Mutating a minibinder against deoxyxylulose-5-phosphate synthase

The target, deoxyxylulose-5-phosphate synthase from Actinomycetes (possibly just one domain of it): MRQRTHHVCLSCRKGFKRDLGAPAGPCPDCAEAMVEAGEQLAVPPRADRDAWRALTVVLGAGLRFHPECRCCNDGPGYRPRTMREVRERREEAARSGRPLAEVLAEPGPWARI

The starting design, a 63-residue minibinder: HHNNHSKKLKNRLKEKIQDIIERLTDIIDILNIAARQASGATAKIIKEIIKILKIIILKLKKQ

Predicted complex (target, then binder):
């Protein structure tokens, strides 16, 4: 049984399922290069531009949504889903001197059970 | 010689500078993605462009 992953087109704000290990190719709709984002990405609705901007920041920091990396799984409170949350994480990274990718991957302070 | 008009022009310039900074930051995020997917020589060129953009942002923030 082959595992599937999400390739995303950041220009079209669309996700496409591909076989794991397939190279990121052109978007079927616009031909721009896609990004392999990971199996566990919850692809945002196309109309949610703010969520897609936030996703672009997360992918740009090198984070991907694979089962092996629990810090990068797309669960509640694991990553910013809005640009407001992104700005908060950027401010924290600047204040603390920590890498942005590390700060983006942290659950919120309320993520404990 | 009252600087009210000059103050309004200075404020509009600061707003335009902040908009440019935000746009450059968005470009850097996209370039980081492209660099991770590119081959060695192409990735190196993209990373040099990112360094230049970060320098420009720092200079813009000083004004």
């Amino acid at each position: 049984m082959r595992q599937r992953t999400h390739h995303v087109c950041l220009s079209c704000r669309k996700g496409f399922k591909r076989d794991l290990g397939a190279p990121a190719g052109p978007c079927p709709d616009c031909a721009e290069a896609m990004v392999e984002a990971g199996e566990q990405l919850a692809v945002p609705p196309r109309a949610d531009r703010d969520a897609w901007r936030a996703l672009t920041v997360v992918l740009g920091a090198g984070l991907r949504f694979h089962p092996e990396c629990r810090c990068c799984n797309d669960g509640p409170g694991y990553r910013p889903r809005t640009m407001r949350e992104v700005r908060e994480r950027r401010e924290e990274a600047a204040r603390s001197g920590r890498p942005l990718a590390e700060v983006l991957a942290e659950p919120g302070p309320w993520a404990r059970i | 010689h009252h600087n009210n008009h000059s103050k309004k022009l200075k404020n509009r310039l600061k707003e335009k500078i902040q908009d440019i900074i935000e746009r450059l930051t968005d470009i850097i995020d996209i370039l980081n993605i492209a660099a991770r997917q590119a081959s060695g020589a192409t990735a190196k060129i993209i990373k040099e462009i990112i360094k230049i953009l970060k320098i420009i942002i720092l200079k813009l923030k000083k004004q």

The binder met the target with one face of its first helix. At one end, its Thr25, Asp26 and Asp29 faced a basic patch formed by the target's Arg53 and Arg90. In the middle, its Asn32 and Ile33 lay against the target helix bearing Thr56, Leu59 and Gly60. At the far end, its Arg36 and Gln37 hydrogen-bonded to the target's backbone at Ala61 and Met34, respectively.

Every structure and binding effect described here was predicted by computation, and none was measured. Mutations always refer to the binder, and each mutant was made from, and compared with, the best design so far.

1. The first mutant was p.Arg36Tyr. The arginine had hydrogen-bonded to the backbone of the target's Ala61 and rested against Gly62. The modelled interaction got weaker, and the mutant could not be placed reliably on the target. A rigid aromatic ring probably could not reach the backbone the way a flexible, hydrogen-donating arginine did.

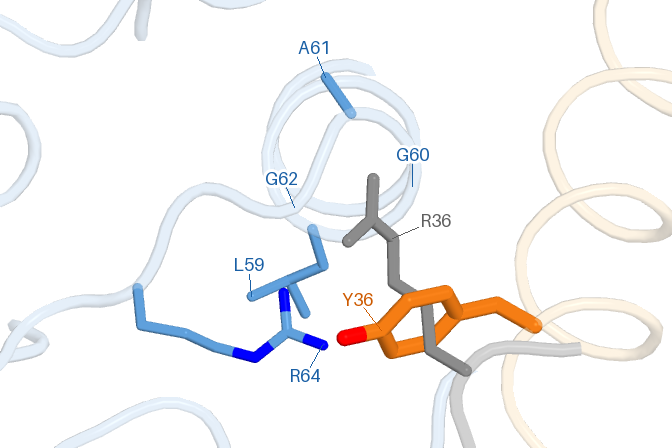
The site of p.Arg36Tyr, with the old side chain in gray, the new one in orange and the target's Leu59 to Gly62 and Arg64 in blue. The close-ups each come from a single predicted structure, whose polar contacts are dashed; the text counts only contacts that most of the models share.

2. In p.Asp29Asn, an amide replaced the carboxylate of a residue that had touched the target's Thr56 and Val57 and formed a salt bridge with Arg90. By the model, this mutant was less likely to bind, and its position was uncertain. Asparagine is almost the same size as aspartate, which pointed to the lost negative charge as the cause.

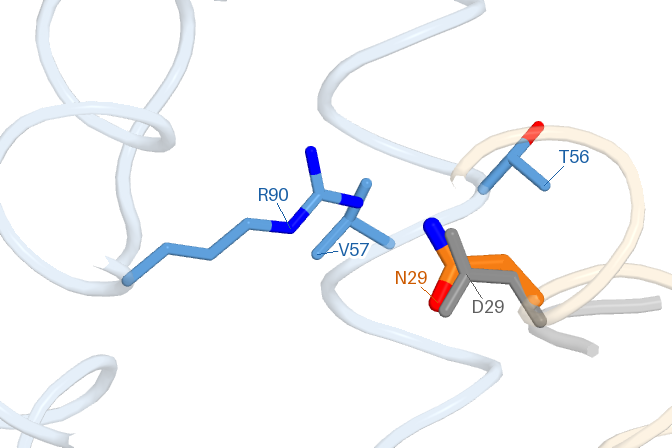
The p.Asp29Asn mutation beside the target's Thr56, Val57 and Arg90.

3. Next, p.Asn32Ser shortened a side chain that had sat against the target's Gly60. Predicted binding stayed about the same, and the mutation was not kept. Serine touched Gly60 too, so a small polar residue seemed sufficient for this contact, with no particular need for the amide.

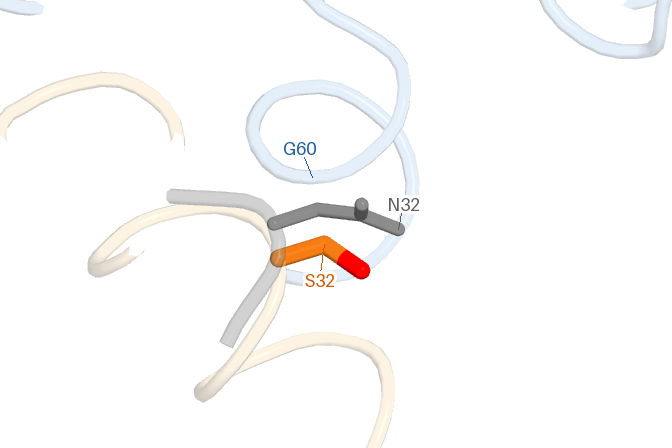
The p.Asn32Ser mutation next to the target's Gly60.

4. With p.Arg36His, an imidazole ring took the place of the arginine that reached the target's Ala61 backbone and Gly62. The result was a weaker modelled interaction, with no dependable binding arrangement. Histidine can donate a hydrogen bond, but it is shorter and mostly neutral, so it may have lacked the reach or the charge.

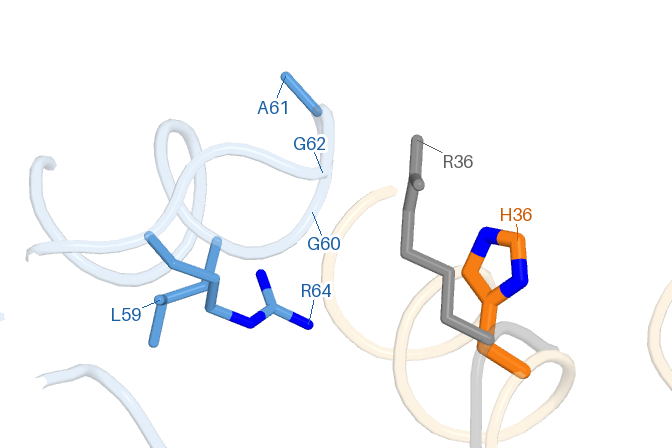
A view of p.Arg36His with the target's Leu59 to Gly62 and Arg64.

5. The double mutant p.Asp29Pro/p.Ile33Met changed the aspartate that contacted the target's Thr56, Val57 and Arg90, along with the isoleucine that lay against Val35, Leu59 and Gly60. It was less likely to bind, by the model, which left its placement unresolved. Proline removes the charge and tends to disrupt a helix, making it the obvious suspect, but the effect of methionine could not be separated out.

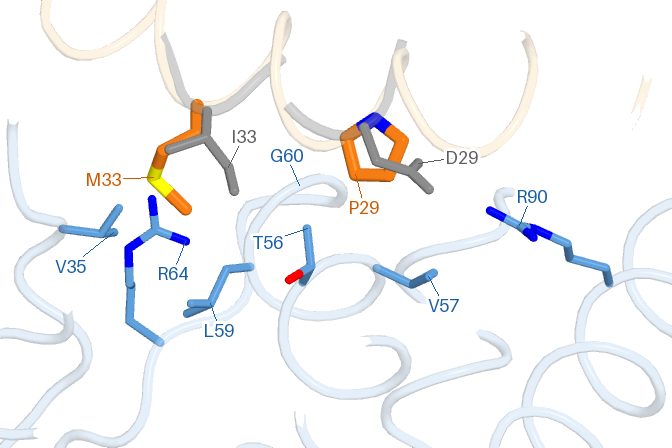
The p.Asp29Pro/p.Ile33Met mutant laid onto the earlier design's pose, near the target's Val35, Thr56, Val57, Leu59, Gly60 and Arg90.

6. Mutation p.Asp29Gln put a longer amide where aspartate had paired with the target's Arg90 and touched Thr56 and Val57. The modelled interaction weakened, and no trustworthy complex emerged. Neutral amides of both lengths had now lost ground here, suggesting that hydrogen bonding alone did not substitute for a salt bridge.

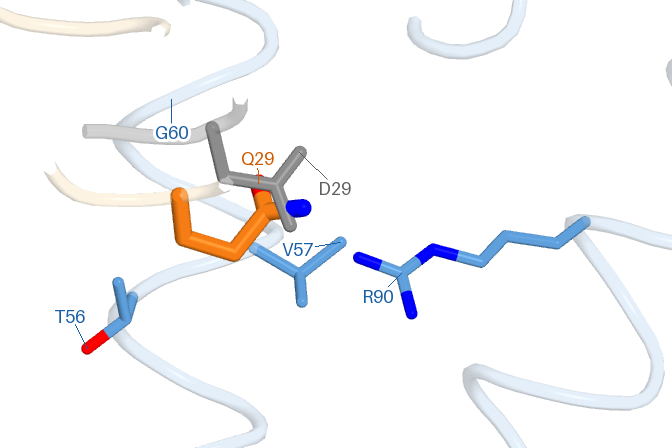
The p.Asp29Gln mutation among the target's Thr56, Val57, Gly60 and Arg90.

7. In p.Arg36Val, a small branched hydrocarbon replaced the arginine that met the target at Ala61 and Gly62. Binding became less likely in the model, and the docking was uncertain. Valine has no side-chain hydrogen-bond donor, so it presumably had nothing to offer the target's exposed backbone.

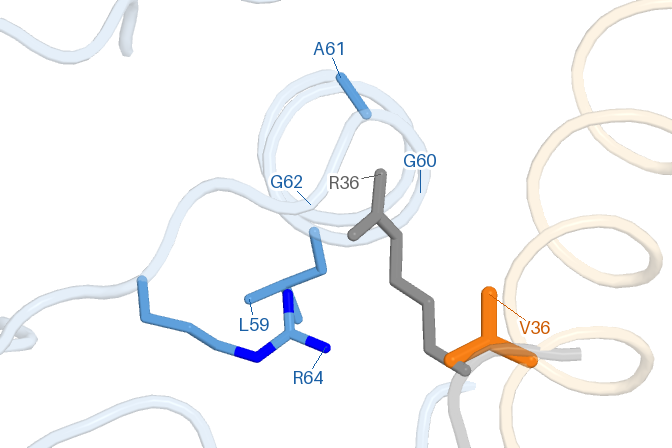
The p.Arg36Val mutation facing the target's Leu59 to Gly62 and Arg64.

8. The pair p.Asp26Ala/p.Arg36Tyr altered both ends of the interface, where Asp26 had formed a salt bridge with the target's Arg53 and Arg36 had contacted Ala61 and Gly62. The modelled interaction was weaker, without a credible placement. Tyrosine had already been unfavorable by itself, so this said little about alanine, although alanine could not have kept the salt bridge.

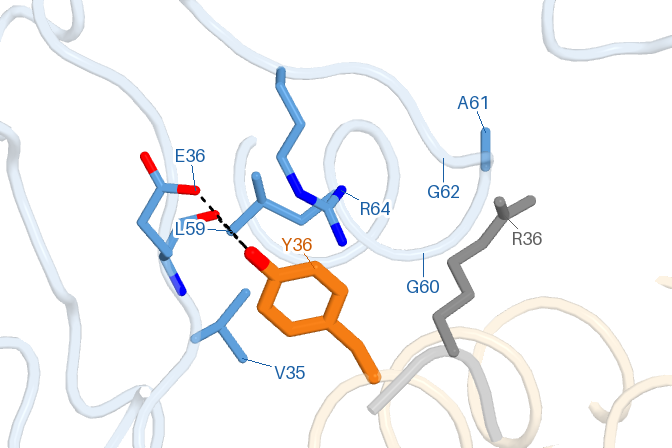
The p.Arg36Tyr mutation of this pair, with the target's Val35, Glu36, Leu59 to Gly62 and Arg64.

9. In p.Thr25Asp/p.Asp29Arg, both mutations fell near the target's Arg90, which Thr25 had leaned on and Asp29 had paired with; Asp29 had also touched Thr56 and Val57. The model rated this mutant less likely to bind and could not settle where it sat. Arginine at 29 probably repelled the basic patch, and an acid one turn away evidently did not compensate, though neither mutation was tested alone.

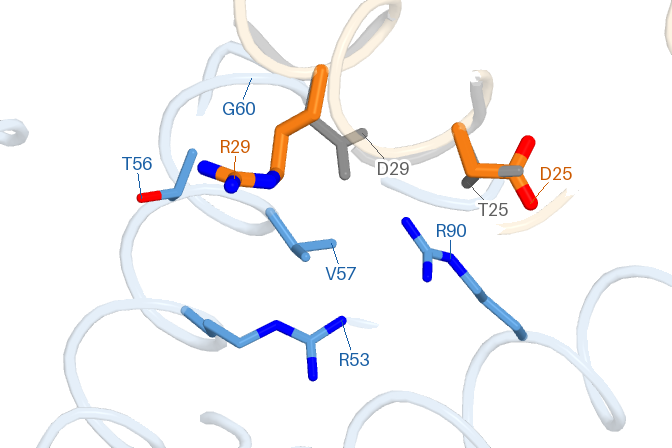
The p.Thr25Asp/p.Asp29Arg mutant overlaid on the earlier design's pose, with the target's Arg53, Thr56, Val57, Gly60 and Arg90.

10. Mutation p.Ile33Trp enlarged the hydrophobic residue that had nestled against the target's Val35, Leu59 and Gly60. The modelled interaction got weaker, and the complex was poorly defined. The indole ring was probably too bulky for a spot where the two helices came close together.

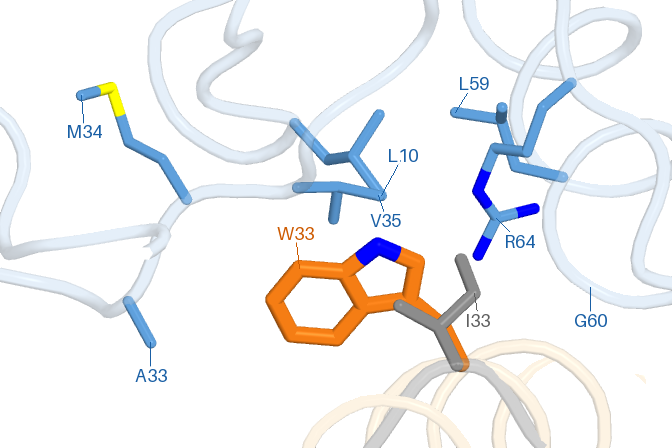
The p.Ile33Trp mutant superimposed on the earlier design's pose, near the target's Leu10, Met34, Val35, Leu59 and Gly60.

11. With p.Asp26Glu, the acid that formed a salt bridge with the target's Arg53 grew by one methylene. The modelled interaction got stronger, and this became the best design so far. Glu26 kept the salt bridge and also lay against the arginine. The extra length probably let it add surface contact while still pairing the charges.

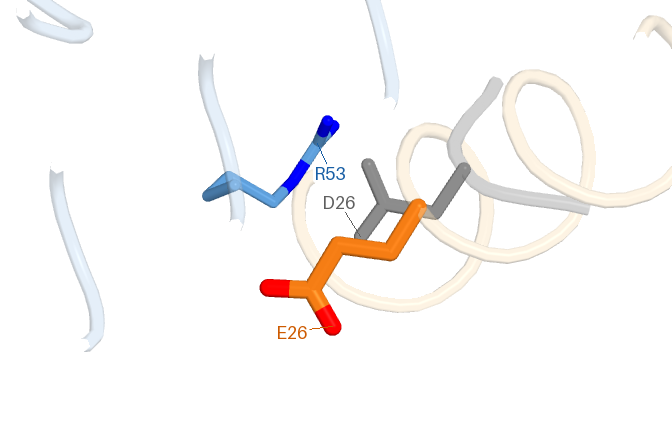
The p.Asp26Glu mutation beside the target's Arg53.

12. On the design carrying Glu26, p.Arg36Ile replaced an arginine that now hydrogen-bonded to the target's backbone at both Gly60 and Ala61 and touched Gly62. The mutant was less likely to bind, by the model, and had no reliable orientation. Like tyrosine, histidine and valine, isoleucine lacked arginine's long reach and guanidinium tip, which seemed to suit the backbone carbonyls at the end of this target helix.

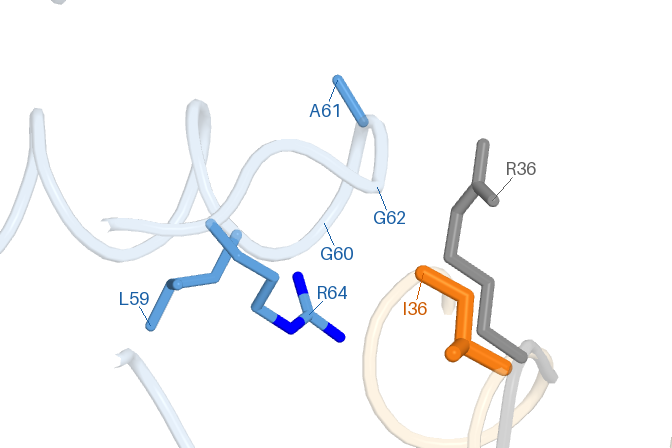
A view of p.Arg36Ile with the target's Leu59 to Gly62 and Arg64.

13. Mutation p.Glu22Tyr changed a residue one turn before Glu26 that had made no consistent contact with the target. Predicted binding weakened, and the binder's position became uncertain. The contacts did not explain this, though losing a negative charge near the target's Arg53 may have mattered.

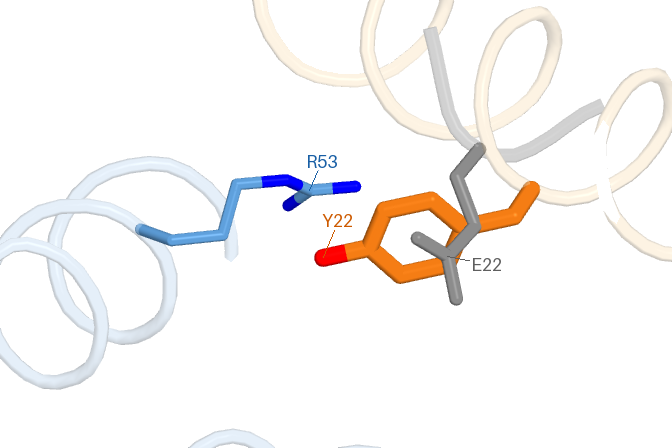
The p.Glu22Tyr mutation and the target's Arg53.

14. In p.Ile30Glu, an acid replaced an isoleucine that had only grazed the target's Thr56. This gave a weaker modelled interaction and no well-supported complex. So marginal a contact hardly accounted for the result; possibly this part of the target's surface was a poor match for a negative charge.

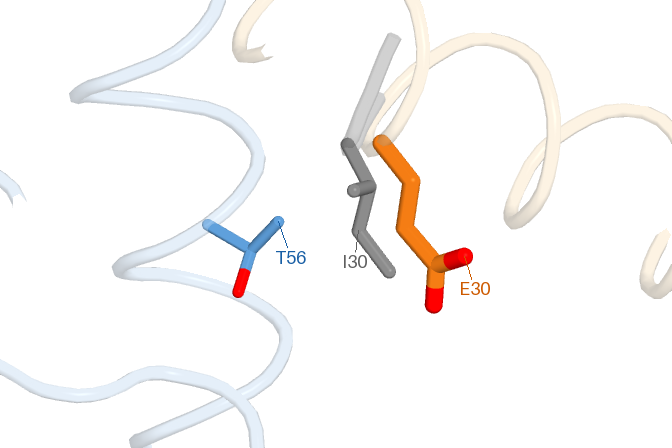
The p.Ile30Glu mutation next to the target's Thr56.

15. Mutation p.Ile33Val removed one carbon from the residue that, in the Glu26 design, touched the target's Val35, Thr56, Leu59 and Gly60. The modelled interaction got much stronger, making this the best design so far. Val33 still contacted Thr56 and Leu59, but exchanged Val35 and Gly60 for the target's Leu10, while the binder's Asp29 came up against Arg53. The smaller side chain probably let the helix seat more snugly, a reading that also fitted the loss with tryptophan.

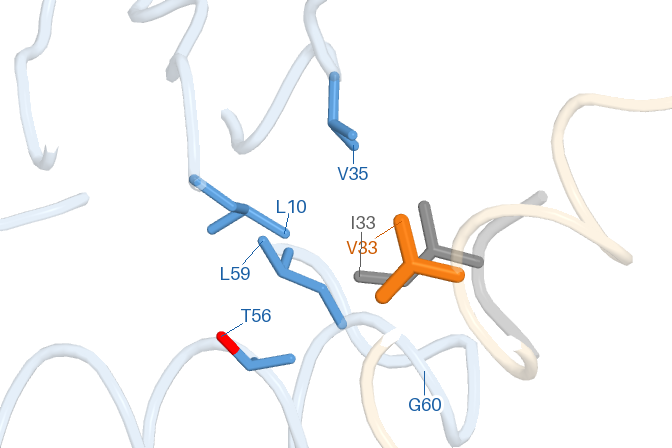
The p.Ile33Val mutation among the target's Leu10, Val35, Thr56, Leu59 and Gly60.

16. The double mutant p.Asp29Glu/p.Ile30Arg was built on the design with Glu26 and Val33. There, Asp29 had touched the target's Arg53 and Val57 and formed salt bridges with Arg53 and Arg90, while Ile30 had just brushed Thr56. By the model, the mutant was more likely to bind, and both mutations were carried forward. Glu29 kept the aspartate's contacts and also lay against Arg90. Arg30 rested on the target's Leu10 and Thr56, hydrogen-bonded to Ser11 and formed a salt bridge with Glu32, an acid that might explain the earlier loss with glutamate at 30. The binder's Glu22 also gained a salt bridge with Arg53. Better charge pairing was a plausible reason, but neither mutation could be credited individually.

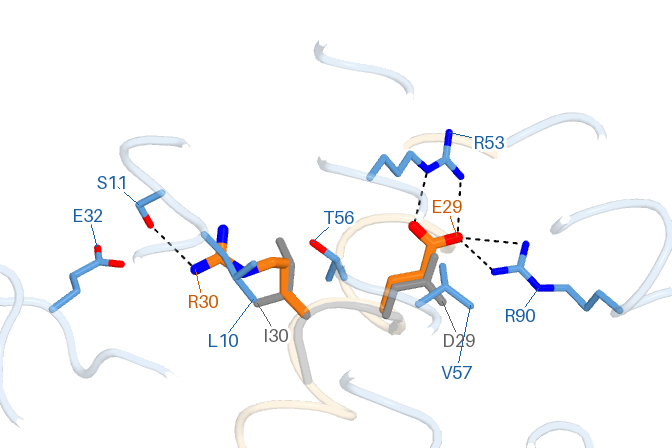
The p.Asp29Glu/p.Ile30Arg mutations with the target's Leu10, Ser11, Glu32, Arg53, Thr56, Val57 and Arg90.

17. In p.Glu26Gln/p.Asn32Gln, glutamine replaced both the acid that lay along the target's Arg53 in a salt bridge and the asparagine that touched Gly60. The modelled interaction got much weaker, and the binder could no longer be positioned with any certainty. Losing the charge at 26 was a likely cause, but a longer side chain at 32 might also have crowded Gly60, and the two effects were not separated.

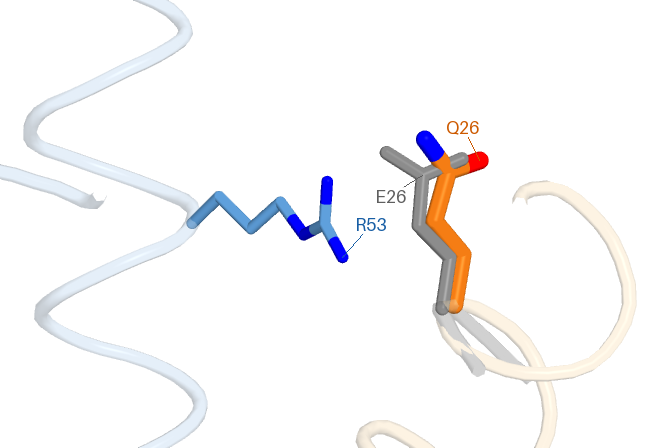
The p.Glu26Gln mutation beside the target's Arg53, with the mutant laid onto the earlier design's pose.

18. Mutation p.Arg12Lys exchanged one basic residue for another early in the first helix, where arginine had made no lasting contact with the target. The predicted likelihood of binding was essentially unchanged, and the mutation was not kept. Lysine also stayed clear of the target, as might be expected for a conservative swap away from the interface.

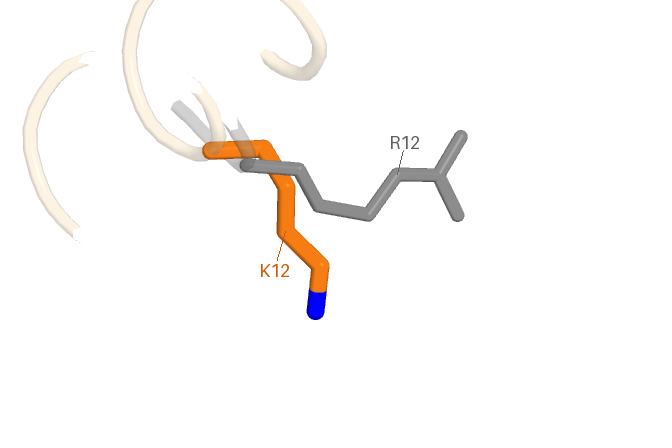
The p.Arg12Lys mutation, with no target residue close enough to be drawn.

The best design overall was mutant 16, which carried p.Asp26Glu/p.Asp29Glu/p.Ile30Arg/p.Ile33Val. It was far more likely to bind than the starting design, by the model, and its interface was predicted with confidence.

Its sequence: HHNNHSKKLKNRLKEKIQDIIERLTEIIERLNVAARQASGATAKIIKEIIKILKIIILKLKKQ

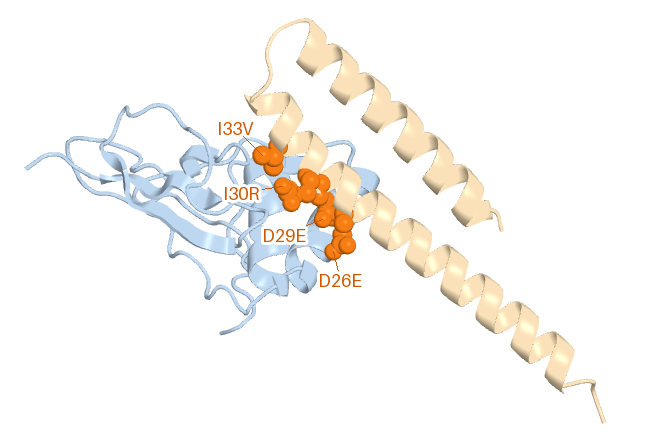
The whole final complex, with the target in pale blue, the binder in pale orange and the side chains that differ from the start as orange spheres.

For this target, the predictions favored a helix with acids at one end of its binding face, a small hydrophobic residue in the middle and hydrogen-bonding side chains at the other end. In the final model, the binder's Glu22, Glu26 and Glu29 all paired with the target's Arg53, with Glu22 also reaching Arg87 and Glu29 reaching Arg90. Glutamate was preferred to aspartate at 26. At 29, the evidence for a negative charge was firmer than that for the longer side chain. Arginine at 30 appeared to suit the target's Ser11 and Glu32, although it was only tested together with Glu29.

Valine at 33, against the target's Leu10, Thr56 and Leu59, gave the largest predicted gain. Position 32 accepted either asparagine or serine next to the target's Gly60. Arginine at 36, bonded to the target's backbone at Gly60 and Ala61, outperformed every replacement tried. The binder's Gln37 hydrogen-bonded to the backbone of the target's Met34 in both the starting and final models, but was never varied.

The predictions argued against removing the acids that faced the target's arginines, putting an acid at 30 or a bulky ring at 33, and trading Arg36 for an aromatic or branched hydrophobic residue.